Self-test: a nanobody against a PAAR domain-containing protein

Target, a PAAR domain-containing protein (possibly one domain of it): MKVEYLLIGRGLDGKIKMDDYPKQKLLLGEVTVQAAGCGNNGTPLKTFEVDHIQHNGHVYAVAIGRSATGQEIIQFIESSGVKPIPDELL
Starting binder, a nanobody: QVQLQESGGGLVAAGGSLRLSCAASGNISSIGVMGWYRQAPGKERELVASILERRPTYYADSVKGRFTISRDNAKNTVYLAMASLKPEDTAVYYCAAKPARELVSTRLRESDVDYWGQGTQVTVSS

Predicted complex (target, then binder):
């Protein structure tokens, strides 16, 4: 079952990622693969620790990649339009 | 005033099980998050597990798969089922709670805890 994860940190503040629920961590990253004659490289994955945030009677999946205040998290929930976790999954 | 009363601690052999309970009493309408901290001698207090009123949980990596947190919202009571206990689980376990507010998180910081229990000793012998 996929839900929306609000991302905070690692250059992705306010972005939304659809992924399976539940997850304790999200690993996001770019993998750069170059053709023969160029090196292959893997960019280090961006690790986010998933937190459950109860706000206005709803629970949100928030992937934390930096410190953030409660006020920042509320602002991102409201501005991003992230959907709460469906009650049937709680 | 809210009071948290722990019970269920004690001495147990390694590999054994214990179940902690923490009942909240007093003048509260709802508790947004309840959880358990522990403090071993000479160590900092650490969050072990927590559970939101709406059910999502958090577990420290060191206890995942062995500990299970649950709560009964009607009784304002949280439980910690501890299985496969190890000597390193020896600590004073503290119940912690924060009332429902504008935002409540399972990753409850120690400085954000509004109510603490008195602690219950868990000792795991080898």
């Amino acid at each position: 079952m996929k839900v929306e994860y609000l991302l905070i940190g690692r250059g992705l503040d306010g972005k939304i990622k659809m992924d399976d629920y539940p997850k304790q961590k999200l690993l996001l990253g770019e993998v750069t693969v170059q053709a023969a004659g160029c090196g292959n490289n893997g960019t280090p994955l961006k690790t986010f620790e998933v937190d459950h945030i109860q706000h206005n009677g709803h629970v949100y999946a928030v992937a934390i990649g930096r410190s953030a205040t409660g006020q920042e998290i509320i602002q991102f929930i409201e501005s991003s339009g992230v959907k709460p976790i469906p009650d049937e999954l709680l | 005033q809210v009071q948290l009363q722990e019970s269920g601690g004690g001495l147990v052999a390694a590999g054994g099980s214990l179940r902690l309970s923490c009942a909240a009493s007093g003048n509260i309408s709802s508790i947004g998050v309840m959880g358990w901290y522990r403090q071993a001698p000479g160590k900092e207090r650490e969050l072990v597990a927590s559970i939101l009123e709406r059910r999502p949980t958090y577990y420290a990596d060191s206890v995942k798969g062995r500990f299970t947190i649950s709560r009964d919202n009607a009784k304002n009571t949280v439980y910690l089922a501890m299985a496969s206990l190890k000597p390193e689980d020896t600590a004073v376990y503290y119940c912690a709670a924060k009332p429902a507010r504008e935002l409540v998180s399972t990753r409850l910081r120690e400085s954000d805890v509004d109510y603490w229990g008195q602690g219950t000793q868990v000792t795991v012998s080898s």

Residues are numbered sequentially along each chain as shown. Nothing here has been made or tested in a laboratory: the structures are models, and every effect on binding is a prediction.

The target's site centers on a strand, E49 to H55. One end is acidic, with E49 and D51. Beside I53 lies a greasy patch formed with G70, I73 and I74 of a helix and its approach, while V59, D87 and L90 border the other side. In the starting binder, CDR3 runs along the strand: L103 sits on the greasy patch, V104 and T106 pair backbone to backbone with target Q54 and H52, and R107 forms a salt bridge with E49. From CDR2, L52, E53, R54, R55 and P56 reach H52, Q54, V59, D87 and L90.

Each variant below is compared with the parent, meaning the best design so far. A variant predicted to be better becomes the next parent; otherwise the parent stays. Try to answer before reading on.

Q: The first mutation is P56→Y in CDR2. In the parent, P56 packs against target H52 and L90. Is P56→Y likely to strengthen binding?

A: No, it probably weakens it. The model cannot place Y56 with confidence, so there are no new contacts to read. Tyrosine is larger than proline and may not settle easily here, but the contacts do not settle the cause. The parent keeps P56.

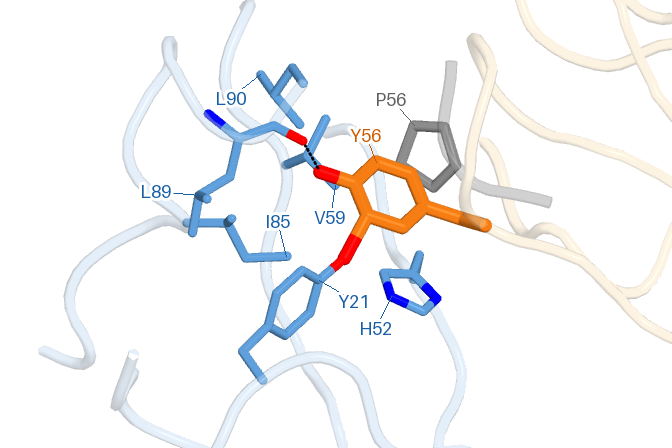
Close-up of P56→Y near target residues H52, V59 and L90, with the old side chain in gray, the new one in orange and the target's residues in blue. The close-ups each come from a single predicted structure, whose polar contacts are dashed; the text goes by what most predictions agree on, which may be fewer bonds.

Q: Next comes V104→Y in CDR3. V104 pairs with target Q54 through a backbone-to-backbone hydrogen bond, and its small side chain lies against the same residue. In terms of binding, is the V104→Y variant an improvement or a regression over the parent?

A: A regression, by prediction. The position of Y104 is left uncertain. A plausible reason is size: a bulky ring has to fit where a compact valine sat close to the strand. V104 stays.

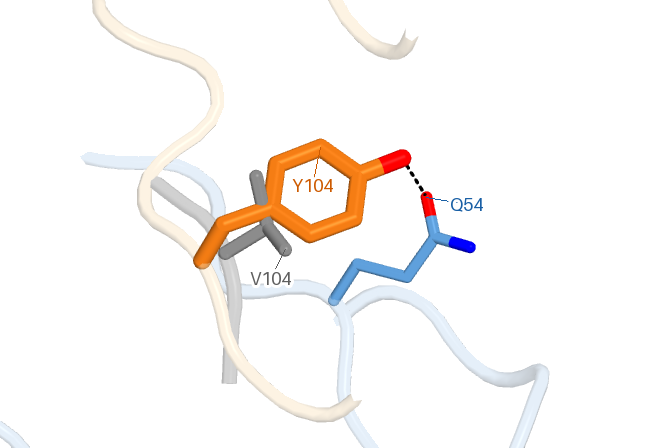
Close-up of V104→Y beside target residue Q54.

Q: Now three mutations arrive together: P56→Y/A100→Q/S105→R. P56 packs on target H52 and L90, A100 in CDR3 has no steady contact, and S105, also in CDR3, hydrogen-bonds to D51. Is this variant a weaker or stronger partner for the target?

A: Stronger, it appears, and by a large margin. Y56 now packs on H52, V59 and L90, Q100 grazes Q54, and the side chain of R105 hydrogen-bonds to the backbone of A68. Nearby, L52 moves from H52 to Q54, and T106 gains packing on H52 and a side-chain hydrogen bond to its backbone. R54 gives up its packing on Q54 and its bond to the backbone of G57. The broader reach of tyrosine and arginine probably helps, but the three mutations cannot be credited separately; P56→Y alone was predicted to weaken the earlier parent. All three carry forward.

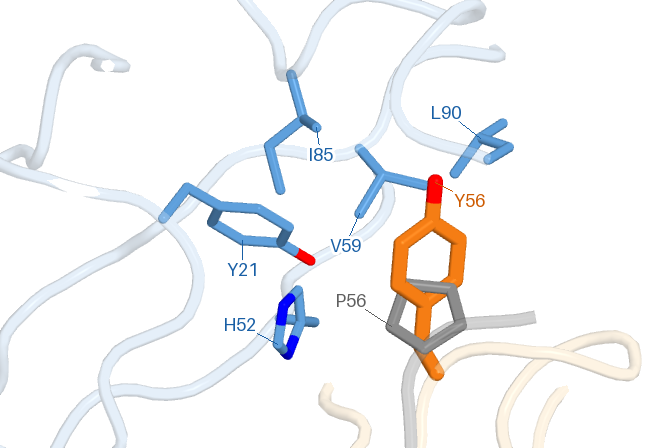
Close-up of P56→Y in the triple variant, near target residues H52, V59 and L90.

Q: G32→A adds a single methyl group in CDR1, where G32 has no steady contact with the target. Would you expect G32→A to help this binder engage the target?

A: No, it should hinder engagement, and the predicted loss is large. The model gives no trustworthy placement for A32. Since G32 was not touching the target, the contacts offer no explanation. The parent keeps G32.

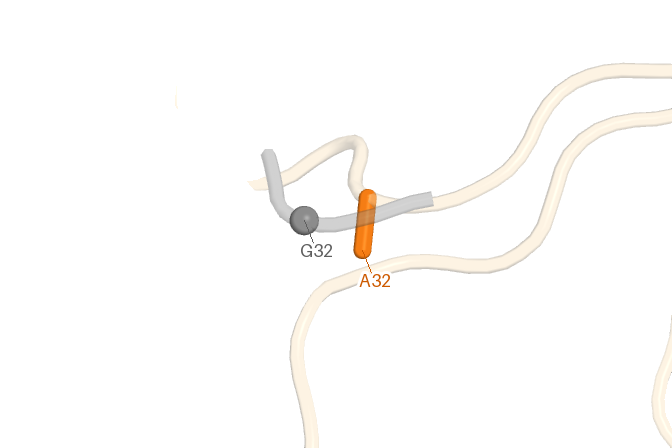
Close-up of G32→A, with no target residue close enough to be drawn.

Q: K98→R lies at the start of CDR3 and swaps one positively charged side chain for another. K98 has no steady contact with the target. Is K98→R likely to strengthen binding?

A: Yes, likely, by a plain margin. Yet R98 has no steady target contact either, so the interface does not show why. An indirect effect within the binder is possible but unproven. R98 joins the parent.

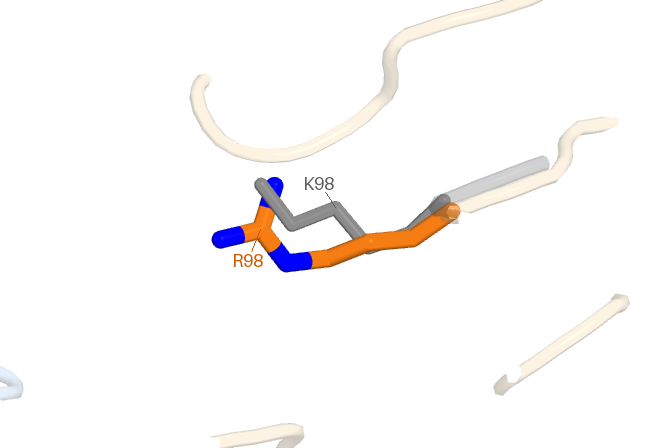
Close-up of K98→R, with no target residue close enough to be drawn.

Q: Q100→N shortens a polar CDR3 side chain. In the parent, Q100 hydrogen-bonds to target Q54. In terms of binding, is the Q100→N variant an improvement or a regression over the parent?

A: Neither; it is predicted to perform about on par. N100 only brushes Q54, probably because it is shorter. That so little changes suggests this hydrogen bond contributes modestly at most. The parent retains Q100.

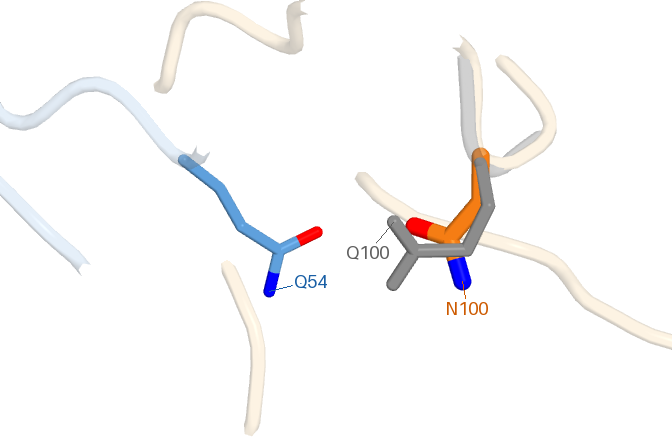
Close-up of Q100→N beside target residue Q54.

Q: G32→A returns, this time on a parent that carries R98. G32 still has no steady contact with the target. Is the G32→A variant a weaker or stronger partner for the target?

A: Stronger, it appears, by a plain margin. A32 now lightly touches target Q54. The added methyl may supply a little contact, but that does not explain why the same mutation was predicted to do so badly before R98 was present. The effect seems to depend on the rest of the binder. A32 carries forward.

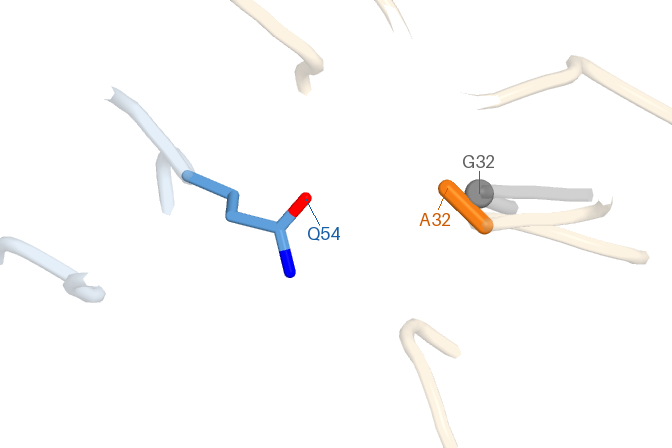
Close-up of G32→A beside target residue Q54, on the parent carrying R98.

Q: R107→E reverses a charge in CDR3. In this parent, the backbone of R107 hydrogen-bonds to target D51, and acidic E49 is close by. Would you expect R107→E to help this binder engage the target?

A: No, it should hinder engagement, and severely. E107 keeps the backbone hydrogen bond but brings a negative charge close to negative D51. R105 switches to a salt bridge with D51 and drops its bond to the backbone of A68, while L52 loses its packing on V59. Repulsion between like charges is the likely reason. R107 stays.

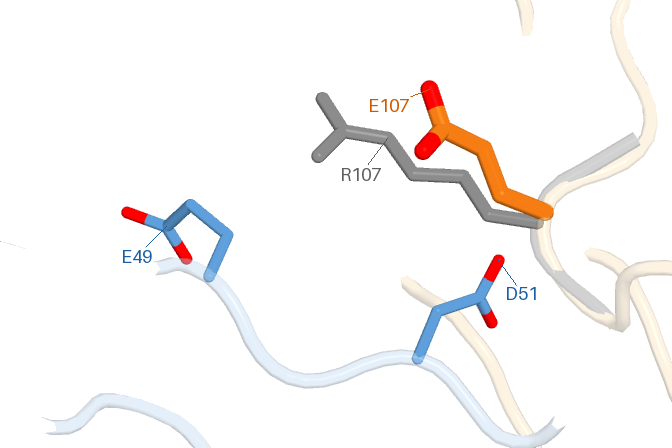
Close-up of R107→E near target residues E49 and D51.

Q: Another triple: A32→G/Y56→P/R105→S. In the parent, A32 lightly touches target Q54, Y56 packs on H52 and V59, and R105 packs on I53 while its side chain hydrogen-bonds to the backbone of A68. Is this combination likely to strengthen binding?

A: No, it probably weakens it, by a large margin. None of the three new residues is placed reliably. All are smaller than those they replace, so lost contact area is a reasonable suspect, though the variant cannot say which change matters most. The parent is unchanged.

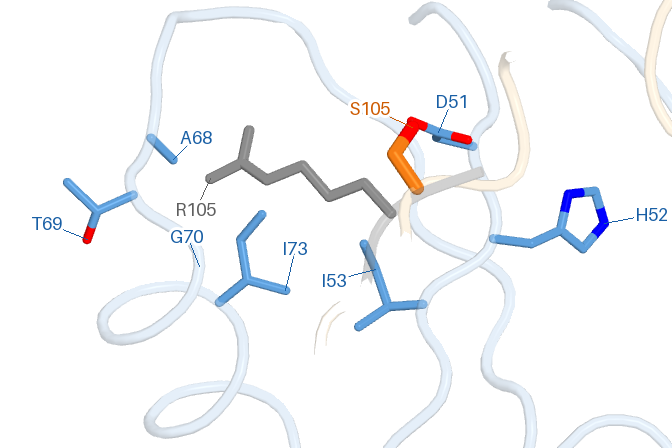
Close-up of R105→S from the triple variant, near target residues D51, I53 and A68.

Q: V104→H puts a polar ring at the CDR3 position that pairs with the backbone of target Q54. In terms of binding, is the V104→H variant an improvement or a regression over the parent?

A: A regression, and a large one by prediction. H104 has no dependable modelled position. As with V104→Y, a ring bulkier than valine may be hard to fit so close to the strand. V104 stays.

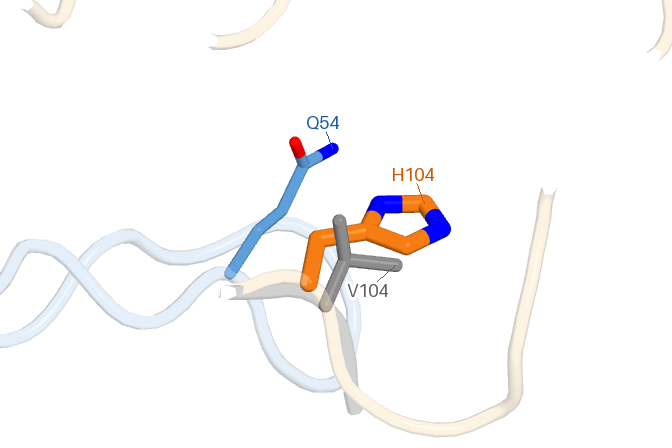
Close-up of V104→H beside target residue Q54.

Q: Consider Y56→G/L103→Y/R105→S. Y56 packs on target H52 and V59; L103 packs on I53, I73 and I74; R105 packs on I53 and bonds through its side chain to the backbone of A68. Is this variant a weaker or stronger partner for the target?

A: Weaker, it appears, and by a wide margin. G56 merely skims H52 and L90, and S105 hydrogen-bonds to D51. Y103 still packs on I53, I73 and I74, and adds G70. Elsewhere, L52 packs on H52, and R54 regains Q54 and the backbone of G57, but K64 loses its hydrogen bond to Q24. Glycine has no side chain to replace tyrosine's packing, which may contribute, but the three effects cannot be separated. None is kept.

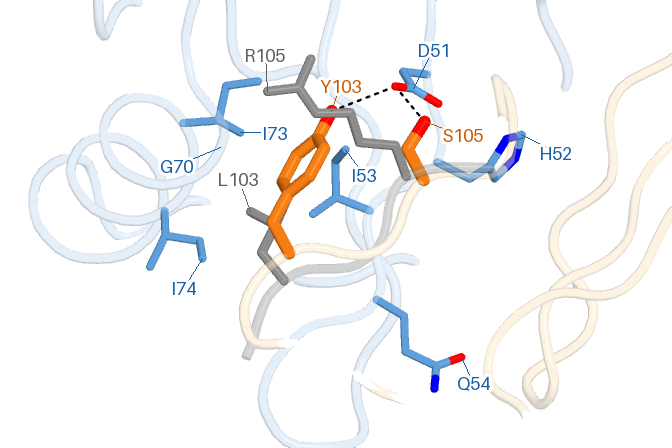
Close-up of L103→Y and R105→S near target residues D51, I53, I73 and I74.

Q: R109→V removes a positive charge late in CDR3, where R109 makes only slight contact with target A68. Would you expect R109→V to help this binder engage the target?

A: No, it should hinder engagement, with a large predicted loss. V109 has no steady contact with the target. Losing the charge may matter, but so thin a contact does not account for so big a drop. R109 stays.

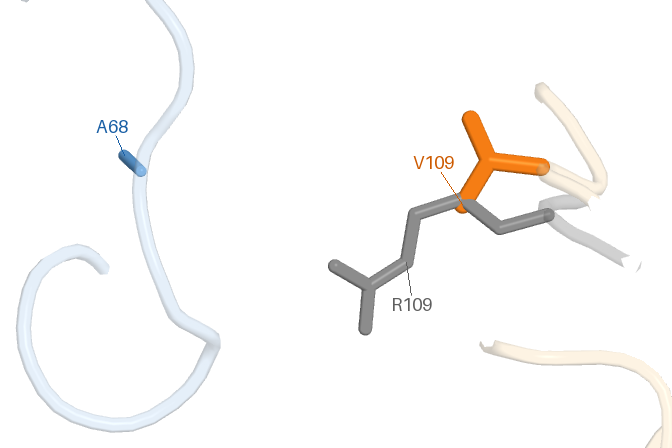
Close-up of R109→V near target residue A68.

Q: R107→G strips away the side chain at the position whose backbone hydrogen-bonds to target D51. Is R107→G likely to strengthen binding?

A: No, it probably weakens it, and greatly. The model is unsure where G107 belongs. The loss of a positive charge beside acidic E49 and D51 is a likely factor, in keeping with the result for R107→E. The parent keeps R107.

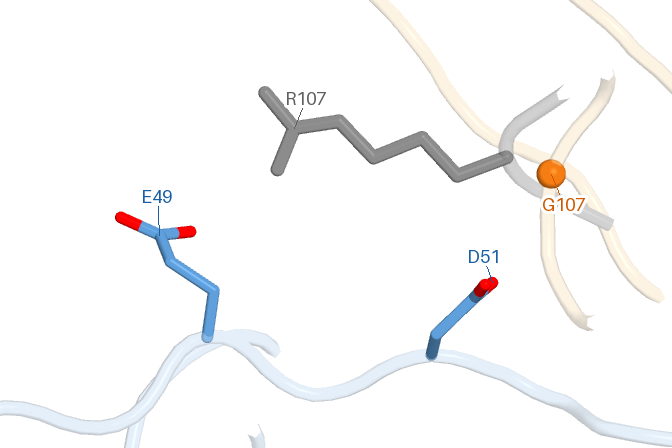
Close-up of R107→G near target residues E49 and D51, with the variant laid onto the earlier design's pose.

Q: R105→K preserves the positive charge in CDR3. R105 packs on target I53, and its side chain hydrogen-bonds to the backbone of A68. In terms of binding, is the R105→K variant an improvement or a regression over the parent?

A: A regression, again predicted to be large. K105 cannot be positioned with confidence. Charge alone therefore seems insufficient; arginine's broader, flatter head group, able to form more hydrogen bonds, may suit this spot better. R105 remains.

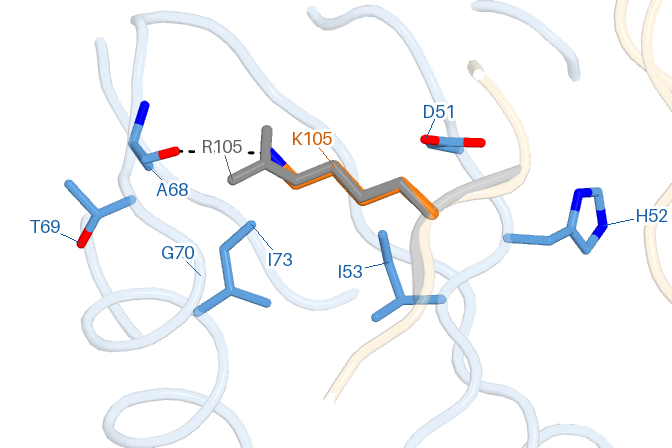
Close-up of R105→K near target residues I53, A68 and G70.

Q: Here is Y56→W/Q100→M/T106→V. Y56 packs on target H52 and V59, and Q100 grazes Q54. T106 packs on H52, pairs with it backbone to backbone, and bonds to its backbone through the side chain too. Is this variant a weaker or stronger partner for the target?

A: Weaker, it appears, by a large margin. No new side chain has a reliable modelled position. Valine's side chain cannot form the hydrogen bond that threonine's does, which may be part of the loss, but the variant does not isolate it. The parent stands.

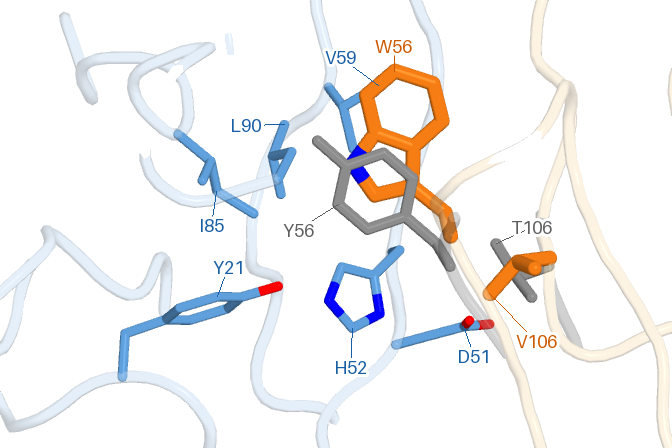
Close-up of Y56→W and T106→V near target residues D51, H52, V59 and L90.

Q: The last variant is R55→S/R105→W/R107→I. R55 in CDR2 packs on target L90, R105 packs on I53 and bonds to the backbone of A68, and R107 holds D51 through its backbone. Would you expect these mutations to help this binder engage the target?

A: No, they should hinder engagement, and badly. The three replacements are all left without a confident placement. Together they remove three positive charges from a binder facing an acidic site, a plausible cause, though the share of each is unknown. The parent is unchanged.

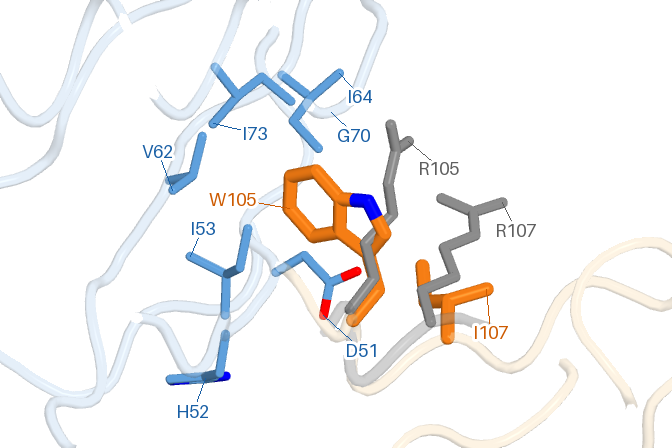
Close-up of R105→W and R107→I near target residues D51, I53 and G70.

The overall best is therefore the parent that gained A32. It differs from the starting binder by G32→A/P56→Y/K98→R/A100→Q/S105→R and is predicted to bind far better.

Final binder: QVQLQESGGGLVAAGGSLRLSCAASGNISSIAVMGWYRQAPGKERELVASILERRYTYYADSVKGRFTISRDNAKNTVYLAMASLKPEDTAVYYCAARPQRELVRTRLRESDVDYWGQGTQVTVSS

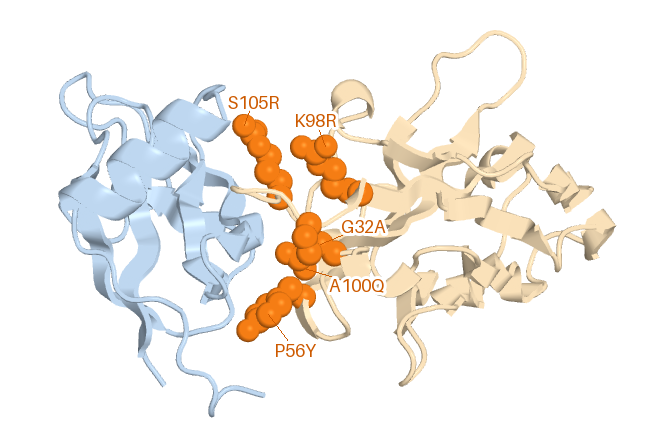
The whole final complex, with the target in pale blue, the binder in pale orange, and the side chains that differ from the start as orange spheres.

What does this target want from a binder? The predictions favor a CDR3 that runs along the strand from D51 to H55. Position 104 favors a compact valine: both rings tried there, tyrosine and histidine, look worse. Position 107 favors arginine near E49 and D51; glutamate and glycine each look much worse alone, and isoleucine appears only in a losing combination. Avoid negative charge there.

Position 105 favors arginine, which reaches I53 and the backbone of A68. Lysine looks much worse alone, while serine and tryptophan fall only in combinations. Position 109 also favors arginine over valine, for reasons the contacts leave unclear.

At position 56, tyrosine packs well on H52 and V59 in the final model, but its benefit seems to depend on its partners. Threonine at 106 and a greasy leucine at 103 fit their surroundings, though their replacements were tried only in company. Position 100 tolerates glutamine or asparagine. Arginine at 98 and alanine at 32 are favored in the final binder with little or no contact to explain them, and alanine's value changes with its background. The safest lesson is to keep the strand pairing, match the acidic end with positive charge, and recheck each mutation whenever the parent changes.